The binder covers a mostly acidic patch of the target, broken by exposed aromatic rings. The target is a tail length tape-measure protein from Caudoviricetes, the tailed phages; the sequence may be one domain of it. No binder here has been made or tested: structures and binding effects alike are computed.

Target sequence: MKYTENDIKEGMKLICTQDGGFDWWTKGGIYTVANKCILDNFGDSAESGYILDSLNNECSFVKFEIFEYPTATITVDVEQRLNDKIEALSVERQNIFDKMERMDRQEVKLRDKINKLKEAKKPLEILKEFK
Starting design, a minibinder: MSKKEEEELVRSAREDFERIERLVRKIDENPKAAGRATFEEAFELFSRLQEEVLPQLSPRSRRSLRPVQRSVHDAMRLAEKALRQ

Structure prediction before any mutation:
């Protein structure tokens, strides 16, 4: 039986089992449904139709499954430790992302300076042709 | 890889993604005329670009191609759905 719109519930966890080679999904990543959508790795939303295609194995690229926690009860201490680790890794990920953005801006500045110098050379190259 | 070589590779990849999208959108417009074979060709070309070309590119170049990647992915989702009709 295929999943339908009514099967997509607020707070539902989905695990990506196939990322299609896209960097906006992570194989093994867990995504939480909010407002009938999930947010990909860059914060862009995938709506219920996308989710259903991937749950129902009707997309060749991206596949999800419903992720259910084991029936065993997780203690508050274990949950707190997991939340603390998630927060720490999220901060580290953001710091790395910020470094990448700074490096990218530096590369752009160098590219622009090089291009300006190349444009400044064009009149000199033209003058050499008229000798 | 030099900057000029990377810029050419990005341009070529963008053109290839756009070509794949045009090919795939014809399937959605007339599913019976284009057929499963056309989708499989597009799937193979799209996968090759993602597996062989994108890893060679800087993060900035890969980010610049993401919009066209998403557009092709959307077109292929619609085409695949149309072929299941």
């Amino acid at each position: 039986m295929k999943y339908t719109e009514n099967d997509i519930k607020e707070g539902m966890k989905l695990i990506c089992t196939q990322d299609g080679g896209f960097d906006w999904w992570t194989k093994g990543g867990i995504y939480t449904v909010a407002n009938k959508c999930i947010l990909d790795n860059f914060g862009d939303s995938a709506e219920s139709g996308y989710i259903l295609d991937s749950l129902n194995n009707e997309c060749s690229f991206v596949k999800f499954e419903i992720f259910e926690y084991p029936t065993a009860t997780i203690t508050v201490d274990v949950e707190q430790r997991l939340n603390d680790k998630i927060e720490a890794l999220s901060v580290e990920r953001q710091n790395i992302f910020d470094k990448m953005e700074r490096m990218d801006r530096q590369e752009v500045k160098l590219r622009d300076k090089i291009n300006k110098l190349k444009e400044a050379k064009k009149p000199l190259e033209i003058l050499k042709e008229f000798k | 890889m030099s900057k000029k070589e990377e810029e050419e590779l990005v341009r070529s990849a963008r053109e290839d993604f756009e070509r794949i999208e045009r090919l795939v959108r014809k399937i959605d417009e007339n599913p019976k005329a284009a057929g499963r074979a056309t989708f499989e060709e597009a799937f193979e070309l799209f996968s090759r670009l993602q597996e062989e070309v994108l890893p060679q590119l800087s993060p900035r170049s890969r980010r610049s191609l993401r919009p066209v990647q998403r557009s092709v992915h959307d077109a292929m989702r619609l085409a695949e759905k149309a072929l299941r009709q």

On the target, Asp23, Asp40, Asp44 and Asp53 supply negative charge, while Phe22, Trp24, Tyr50 and Phe61 supply rings. The binder meets them with helices 2 and 3. The starting design is the first current lead, and each variant is compared with the lead of its moment.

## Variant 1: positions 38 and 66

What happens with aspartate in place of Thr38 on helix 2 and leucine in place of Arg66 on helix 3?

Prediction: the pair is predicted to bind much worse, and the lead stays. Thr38 had no steady target contact. Arg66 formed a salt bridge with target Asp23 and packed against Trp24 and Phe42. The variant's modelled pose is too uncertain to read new contacts. Leucine cannot pair with Asp23, a likely part of the loss, but the two replacements are not separated.

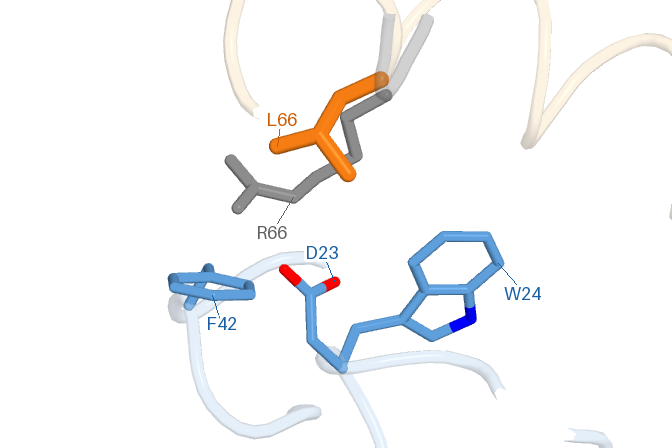
Leucine in place of Arg66, laid onto the earlier pose, with the old side chain gray, the new one orange and target Asp23, Trp24 and Phe42 blue. The close-ups each come from a single predicted structure, whose polar contacts are dashed; the text follows the consensus of the predictions, so the two can differ.

## Variant 2: positions 43 and 50

Both sites are on helix 2. How does the lead respond to leucine in place of Phe43 plus glutamate in place of Gln50?

Prediction: this variant ranks much lower, so the lead is kept. Phe43 lay against target Ser60 and Phe61; Leu43 keeps only Phe61. Gln50 hydrogen-bonded to the backbone of target Gly20 and touched Phe22; Glu50 keeps only Phe22. The lost hydrogen bond may contribute, though the pair hides each share.

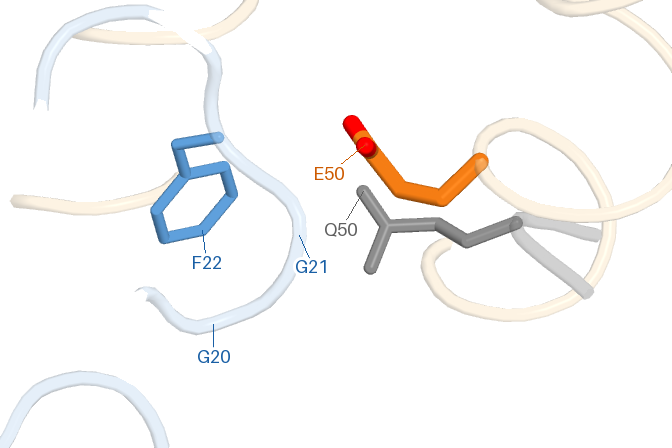
Glutamate in place of Gln50, near target Gly20, Gly21 and Phe22.

## Variant 3: positions 70 and 73

Consider two helix 3 sites: isoleucine in place of Arg70 and tyrosine in place of His73. Better or worse?

Prediction: the pair is predicted to be very harmful, and is not carried forward. Arg70 made salt bridges with target Asp40 and Asp44 and packed on Trp24. His73 hydrogen-bonded to target Tyr50 and sat among Phe22, Tyr50 and Phe61. The new pose is too uncertain to interpret. Isoleucine has no charge to offer the two aspartates, a plausible but unisolated cause.

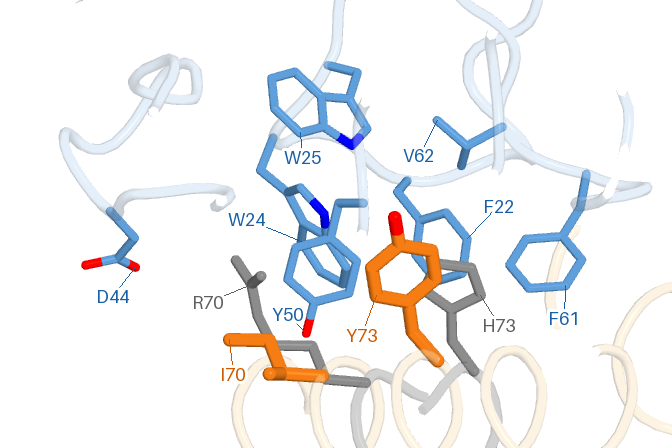
Isoleucine in place of Arg70 and tyrosine in place of His73, with target residues including Trp24, Asp44, Tyr50 and Phe61.

## Variant 4: positions 60 and 73

Does tyrosine in place of His73 fare differently alongside leucine in place of Arg60, also on helix 3?

Prediction: predicted binding is much reduced, and the lead is unchanged. Arg60 had a salt bridge with target Asp104 but also sat near like-charged Arg111. Leu60 packs on Phe97, Met100, Glu101 and Asp104. Tyr73 touches Phe22, Trp24, Phe61 and Val62, but loses the hydrogen bond to target Tyr50. That loss may matter; the pair cannot show how much.

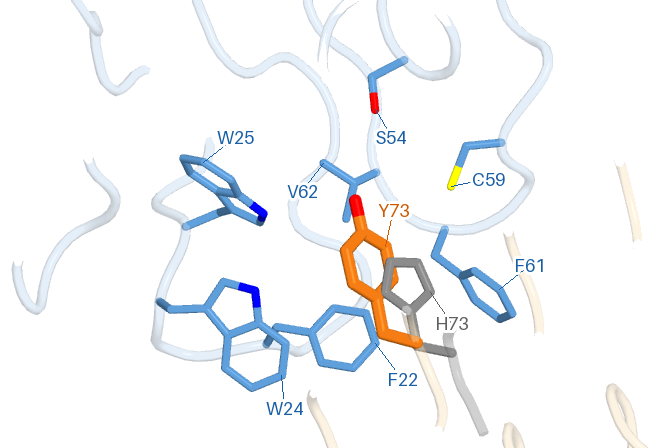
Tyrosine in place of His73, with target residues including Phe22, Trp24, Phe61 and Val62.

## Variant 5: positions 69 and 70

What do two small side chains do on helix 3: alanine in place of Gln69 and serine in place of Arg70?

Prediction: the variant is predicted to bind much worse, leaving the lead in place. Gln69 packed on target Trp24, and Arg70 made its salt bridges with Asp40 and Asp44. No new contacts can be trusted in this uncertain pose. Serine is polar but uncharged, so the lost charge pairing is a reasonable suspect, with alanine's part unknown.

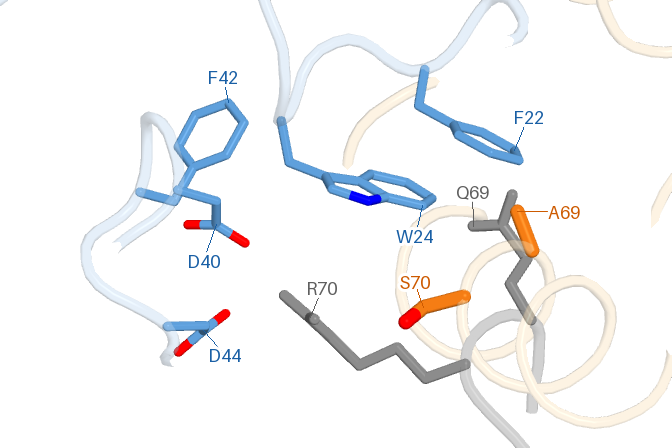
Alanine in place of Gln69 and serine in place of Arg70, near target Phe22, Trp24, Asp40, Phe42 and Asp44.

## Variant 6: positions 43 and 81

Leucine in place of Phe43 returns, now with isoleucine in place of Lys81 on helix 3. Where does it rank?

Prediction: it ranks plainly lower, and the lead remains. Leu43 again keeps target Phe61 but drops Ser60. Lys81 had a salt bridge with target Asp53; Ile81 merely rests against that residue. An uncharged side chain is a poor match for an aspartate, though the replacements are not separated.

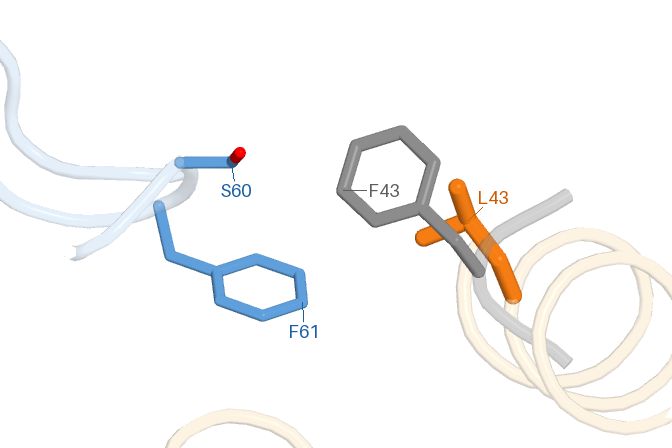
Leucine in place of Phe43, near target Ser60 and Phe61.

## Variant 7: position 50

Is an aromatic ring useful on helix 2, with tyrosine in place of Gln50?

Prediction: on its own, this replacement is predicted to be very harmful, so Gln50 stays. The binder's new Tyr50 hydrogen-bonds to the backbone of target Gly21 and Asp23 and packs on Gly21 and Phe22, whereas Gln50 bonded to the backbone of Gly20 and touched Phe22. Binder Phe43 loses Ser60. The local contacts look no poorer, so they do not explain the size of the drop.

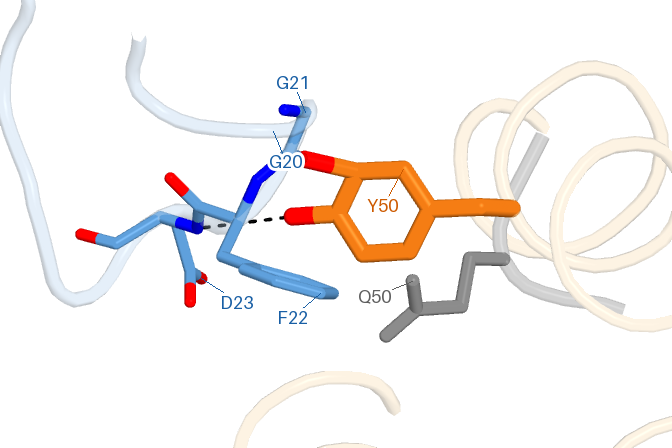
Tyrosine in place of Gln50, near target Gly20, Gly21, Phe22 and Asp23.

## Variant 8: position 77

What follows from isoleucine in place of Arg77 on helix 3?

Prediction: predicted binding falls sharply, and the lead stands. Arg77 made a salt bridge with target Asp53 and packed on Tyr50 and Cys59; Ile77 touches only Cys59. The likely reason is that isoleucine cannot answer the charge of Asp53.

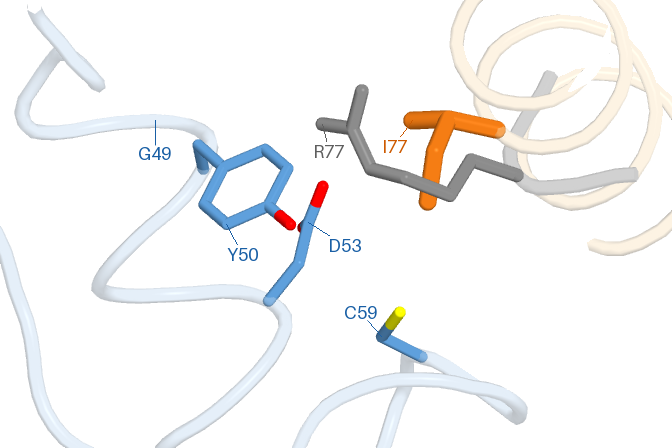
Isoleucine in place of Arg77, near target Gly49, Tyr50, Asp53 and Cys59.

## Variant 9: position 66

Can a neutral polar side chain serve here, with glutamine in place of Arg66?

Prediction: the variant ranks much lower, and Arg66 is retained. The salt bridge with target Asp23 and the packing on Trp24 and Phe42 vanish; Gln66 has no steady target contact. Missing charge is a fair inference, but the whole modelled pose also changes, so the loss may not be purely local.

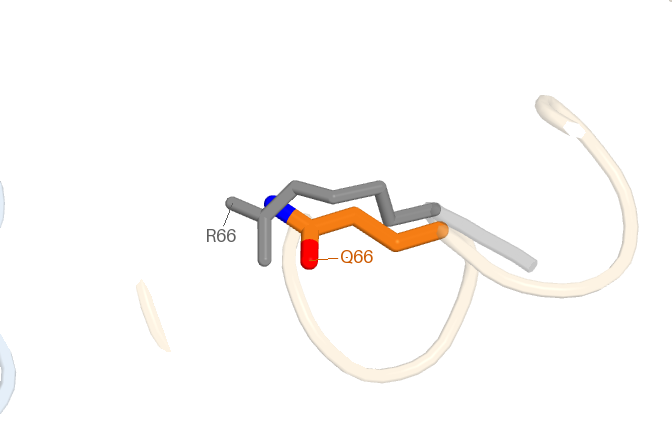
Glutamine in place of Arg66, with the old binder laid onto the new pose; no target residue is close enough to be drawn.

## Variant 10: position 77

How does histidine in place of Arg77 compare with the lead?

Prediction: it is predicted to bind worse, and is set aside. His77 packs on target Tyr50 and Asp53 and hydrogen-bonds to Asp53, but the salt bridge and Cys59 contact are gone. Elsewhere, binder Arg84 gains salt bridges with Asp53 and Glu58, while Gln50 loses its contacts with Gly20 and Phe22. Histidine is often neutral, so it is probably a weaker partner for Asp53 than arginine.

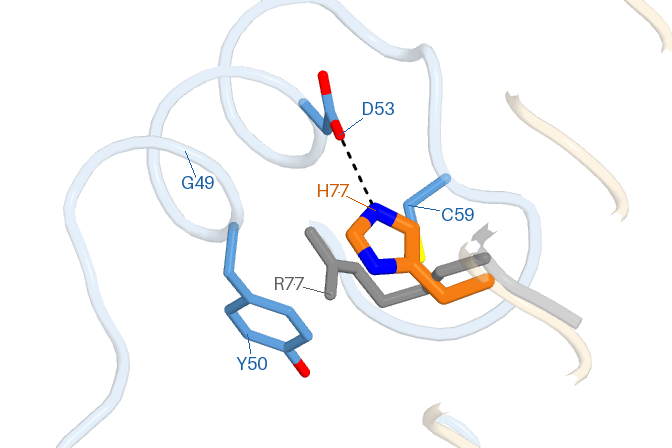
Histidine in place of Arg77, near target Gly49, Tyr50, Asp53 and Cys59.

## Variant 11: positions 60 and 84

Both sites are on helix 3. What is the effect of glutamate in place of Arg60 and tryptophan in place of Arg84?

Prediction: predicted binding is improved, and this variant becomes the current lead. Arg60 gives up its salt bridge with target Asp104, but also its closeness to Arg111. Arg84 had hydrogen-bonded to the backbone of Glu58. Neither new side chain makes a steady target contact. Relief from like charge at Arg111 is possible, but the contacts do not really explain the gain or assign it to either replacement.

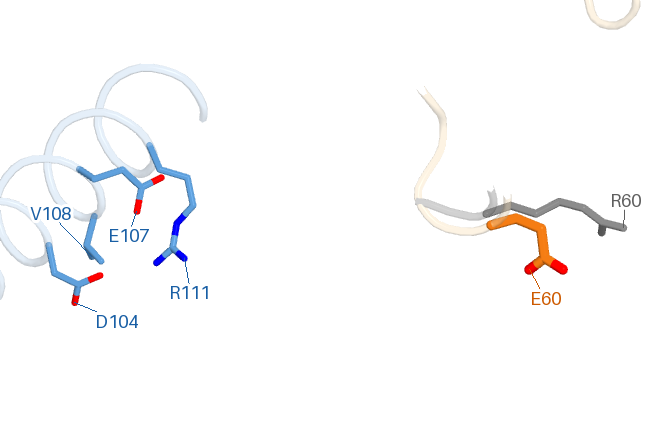
Glutamate in place of Arg60, near target Asp104, Glu107, Val108 and Arg111.

## Variant 12: position 70

With Glu60 and Trp84 now in the lead, what does phenylalanine in place of Arg70 do?

Prediction: the replacement is predicted to be very harmful, and Arg70 stays. Its salt bridges with target Asp40 and Asp44 and its packing on Trp24 are at stake, though the new pose is too uncertain to read. A ring may suit Trp24, but it cannot balance two aspartates.

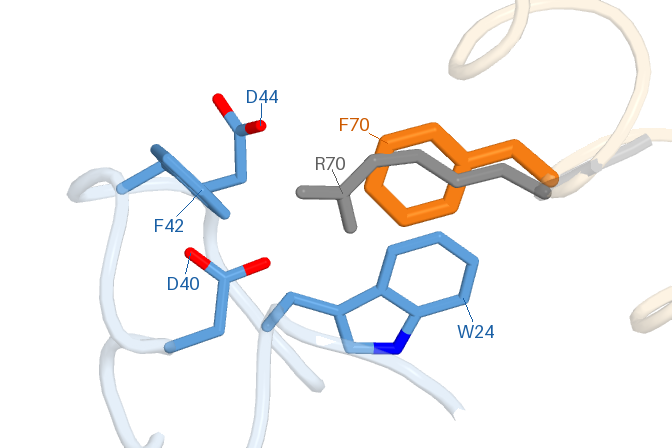
Phenylalanine in place of Arg70, near target Trp24, Asp40, Phe42 and Asp44.

## Variant 13: position 77

Would phenylalanine in place of Arg77 exploit the nearby target ring?

Prediction: this variant is predicted to bind much worse, so the lead holds. Phe77 does pack on target Tyr50 and Asp53, but the salt bridge with Asp53 and the Cys59 contact disappear. Binder Phe46 also loses Phe61. Ring contact apparently does not repay the lost charge pairing.

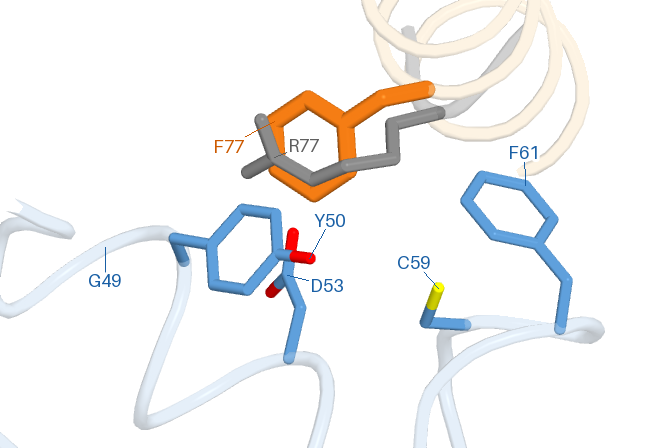
Phenylalanine in place of Arg77, near target Gly49, Tyr50, Asp53, Cys59 and Phe61.

## Variant 14: position 69

What changes with glutamate in place of Gln69?

Prediction: predicted binding is essentially unchanged, and the lead is not replaced. Gln69 packed on target Trp24; Glu69 keeps that contact and adds Phe22. The two side chains are similar in size, which may be why either is tolerated.

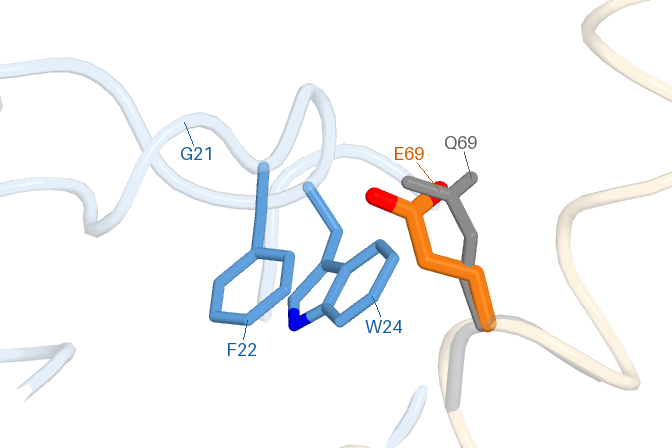
Glutamate in place of Gln69, with the old binder laid onto the new pose, near target Gly21, Phe22 and Trp24.

## Variant 15: position 73

How does a greasy side chain perform, with leucine in place of His73?

Prediction: it ranks much lower, and His73 remains. Leu73 still packs on target Phe22 and Phe61, but loses both the packing and the hydrogen bond with Tyr50. Binder Gln50 also loses Gly20 and Phe22. Leucine's nonpolar side chain cannot replace that hydrogen bond, a likely contributor.

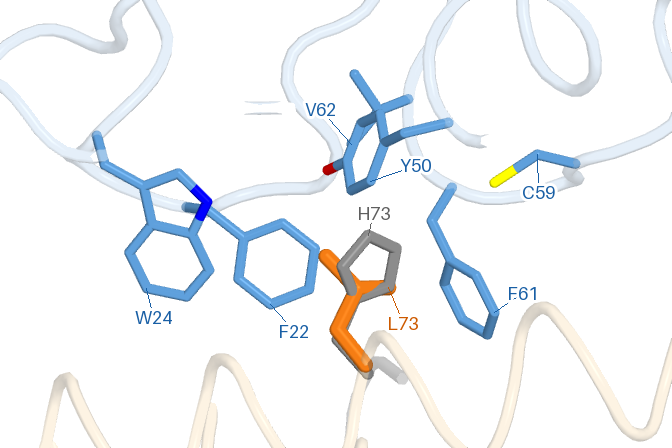
Leucine in place of His73, with target residues including Phe22, Tyr50 and Phe61.

## Variant 16: position 73

And a small acidic side chain, aspartate in place of His73?

Prediction: the replacement is predicted to be helpful, and becomes the current lead. Asp73 keeps the hydrogen bond to target Tyr50 and the packing on Tyr50 and Phe22, exchanging Phe61 for Trp24. Binder Gln50 gains Gly21, and Gln69 gains Phe22. Keeping a polar link to Tyr50 plausibly helps, although the contacts alone do not show why aspartate surpasses histidine.

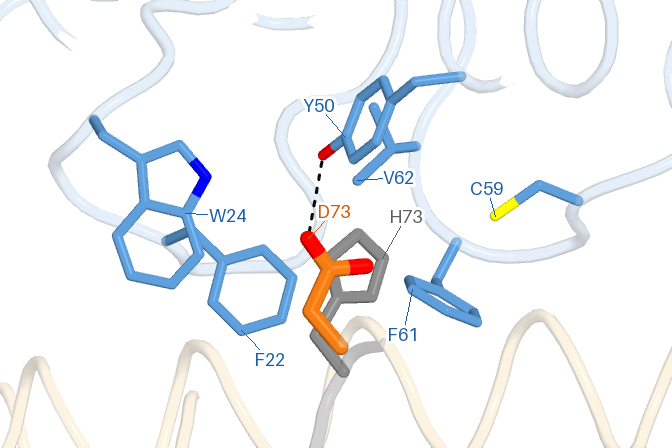
Aspartate in place of His73, with target residues including Phe22, Trp24, Tyr50 and Phe61.

## What this target wants from a binder

The last lead is the overall best, predicted to bind much better than the starting design. It carries Glu60, Asp73 and Trp84.

Final design: MSKKEEEELVRSAREDFERIERLVRKIDENPKAAGRATFEEAFELFSRLQEEVLPQLSPESRRSLRPVQRSVDDAMRLAEKALWQ

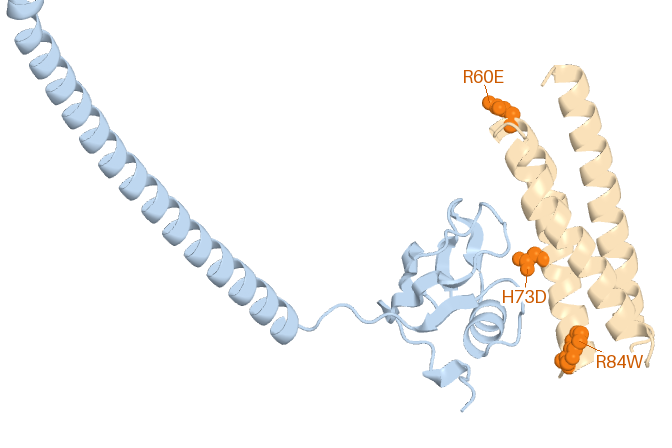
The whole final complex, with the target pale blue, the binder pale orange and the side chains that differ from the start shown as orange spheres.

The predictions favor arginine at binder positions 66, 70 and 77, facing target Asp23, Asp40 with Asp44, and Asp53. Every uncharged replacement tried at 66 and 70 ranks much lower; at 77, histidine loses less than isoleucine or phenylalanine. Lysine at 81 also suits Asp53, but its replacement was tried only in a pair.

Position 73 favors a compact polar side chain that hydrogen-bonds to target Tyr50: aspartate over histidine, with leucine much worse and tyrosine seen only in poor pairs. Position 50 favors glutamine, which reaches the glycine backbone beside Phe22; tyrosine is best avoided, and glutamate is doubtful. Position 69 accepts glutamine or glutamate against Trp24. Phenylalanine at 43 looks worth keeping beside Phe61, though leucine was never tried there alone.

Glu60 and Trp84 help as a pair, for reasons the contacts leave open. Above all, the predictions advise against trading a charge paired with a target aspartate for greasy or aromatic contact.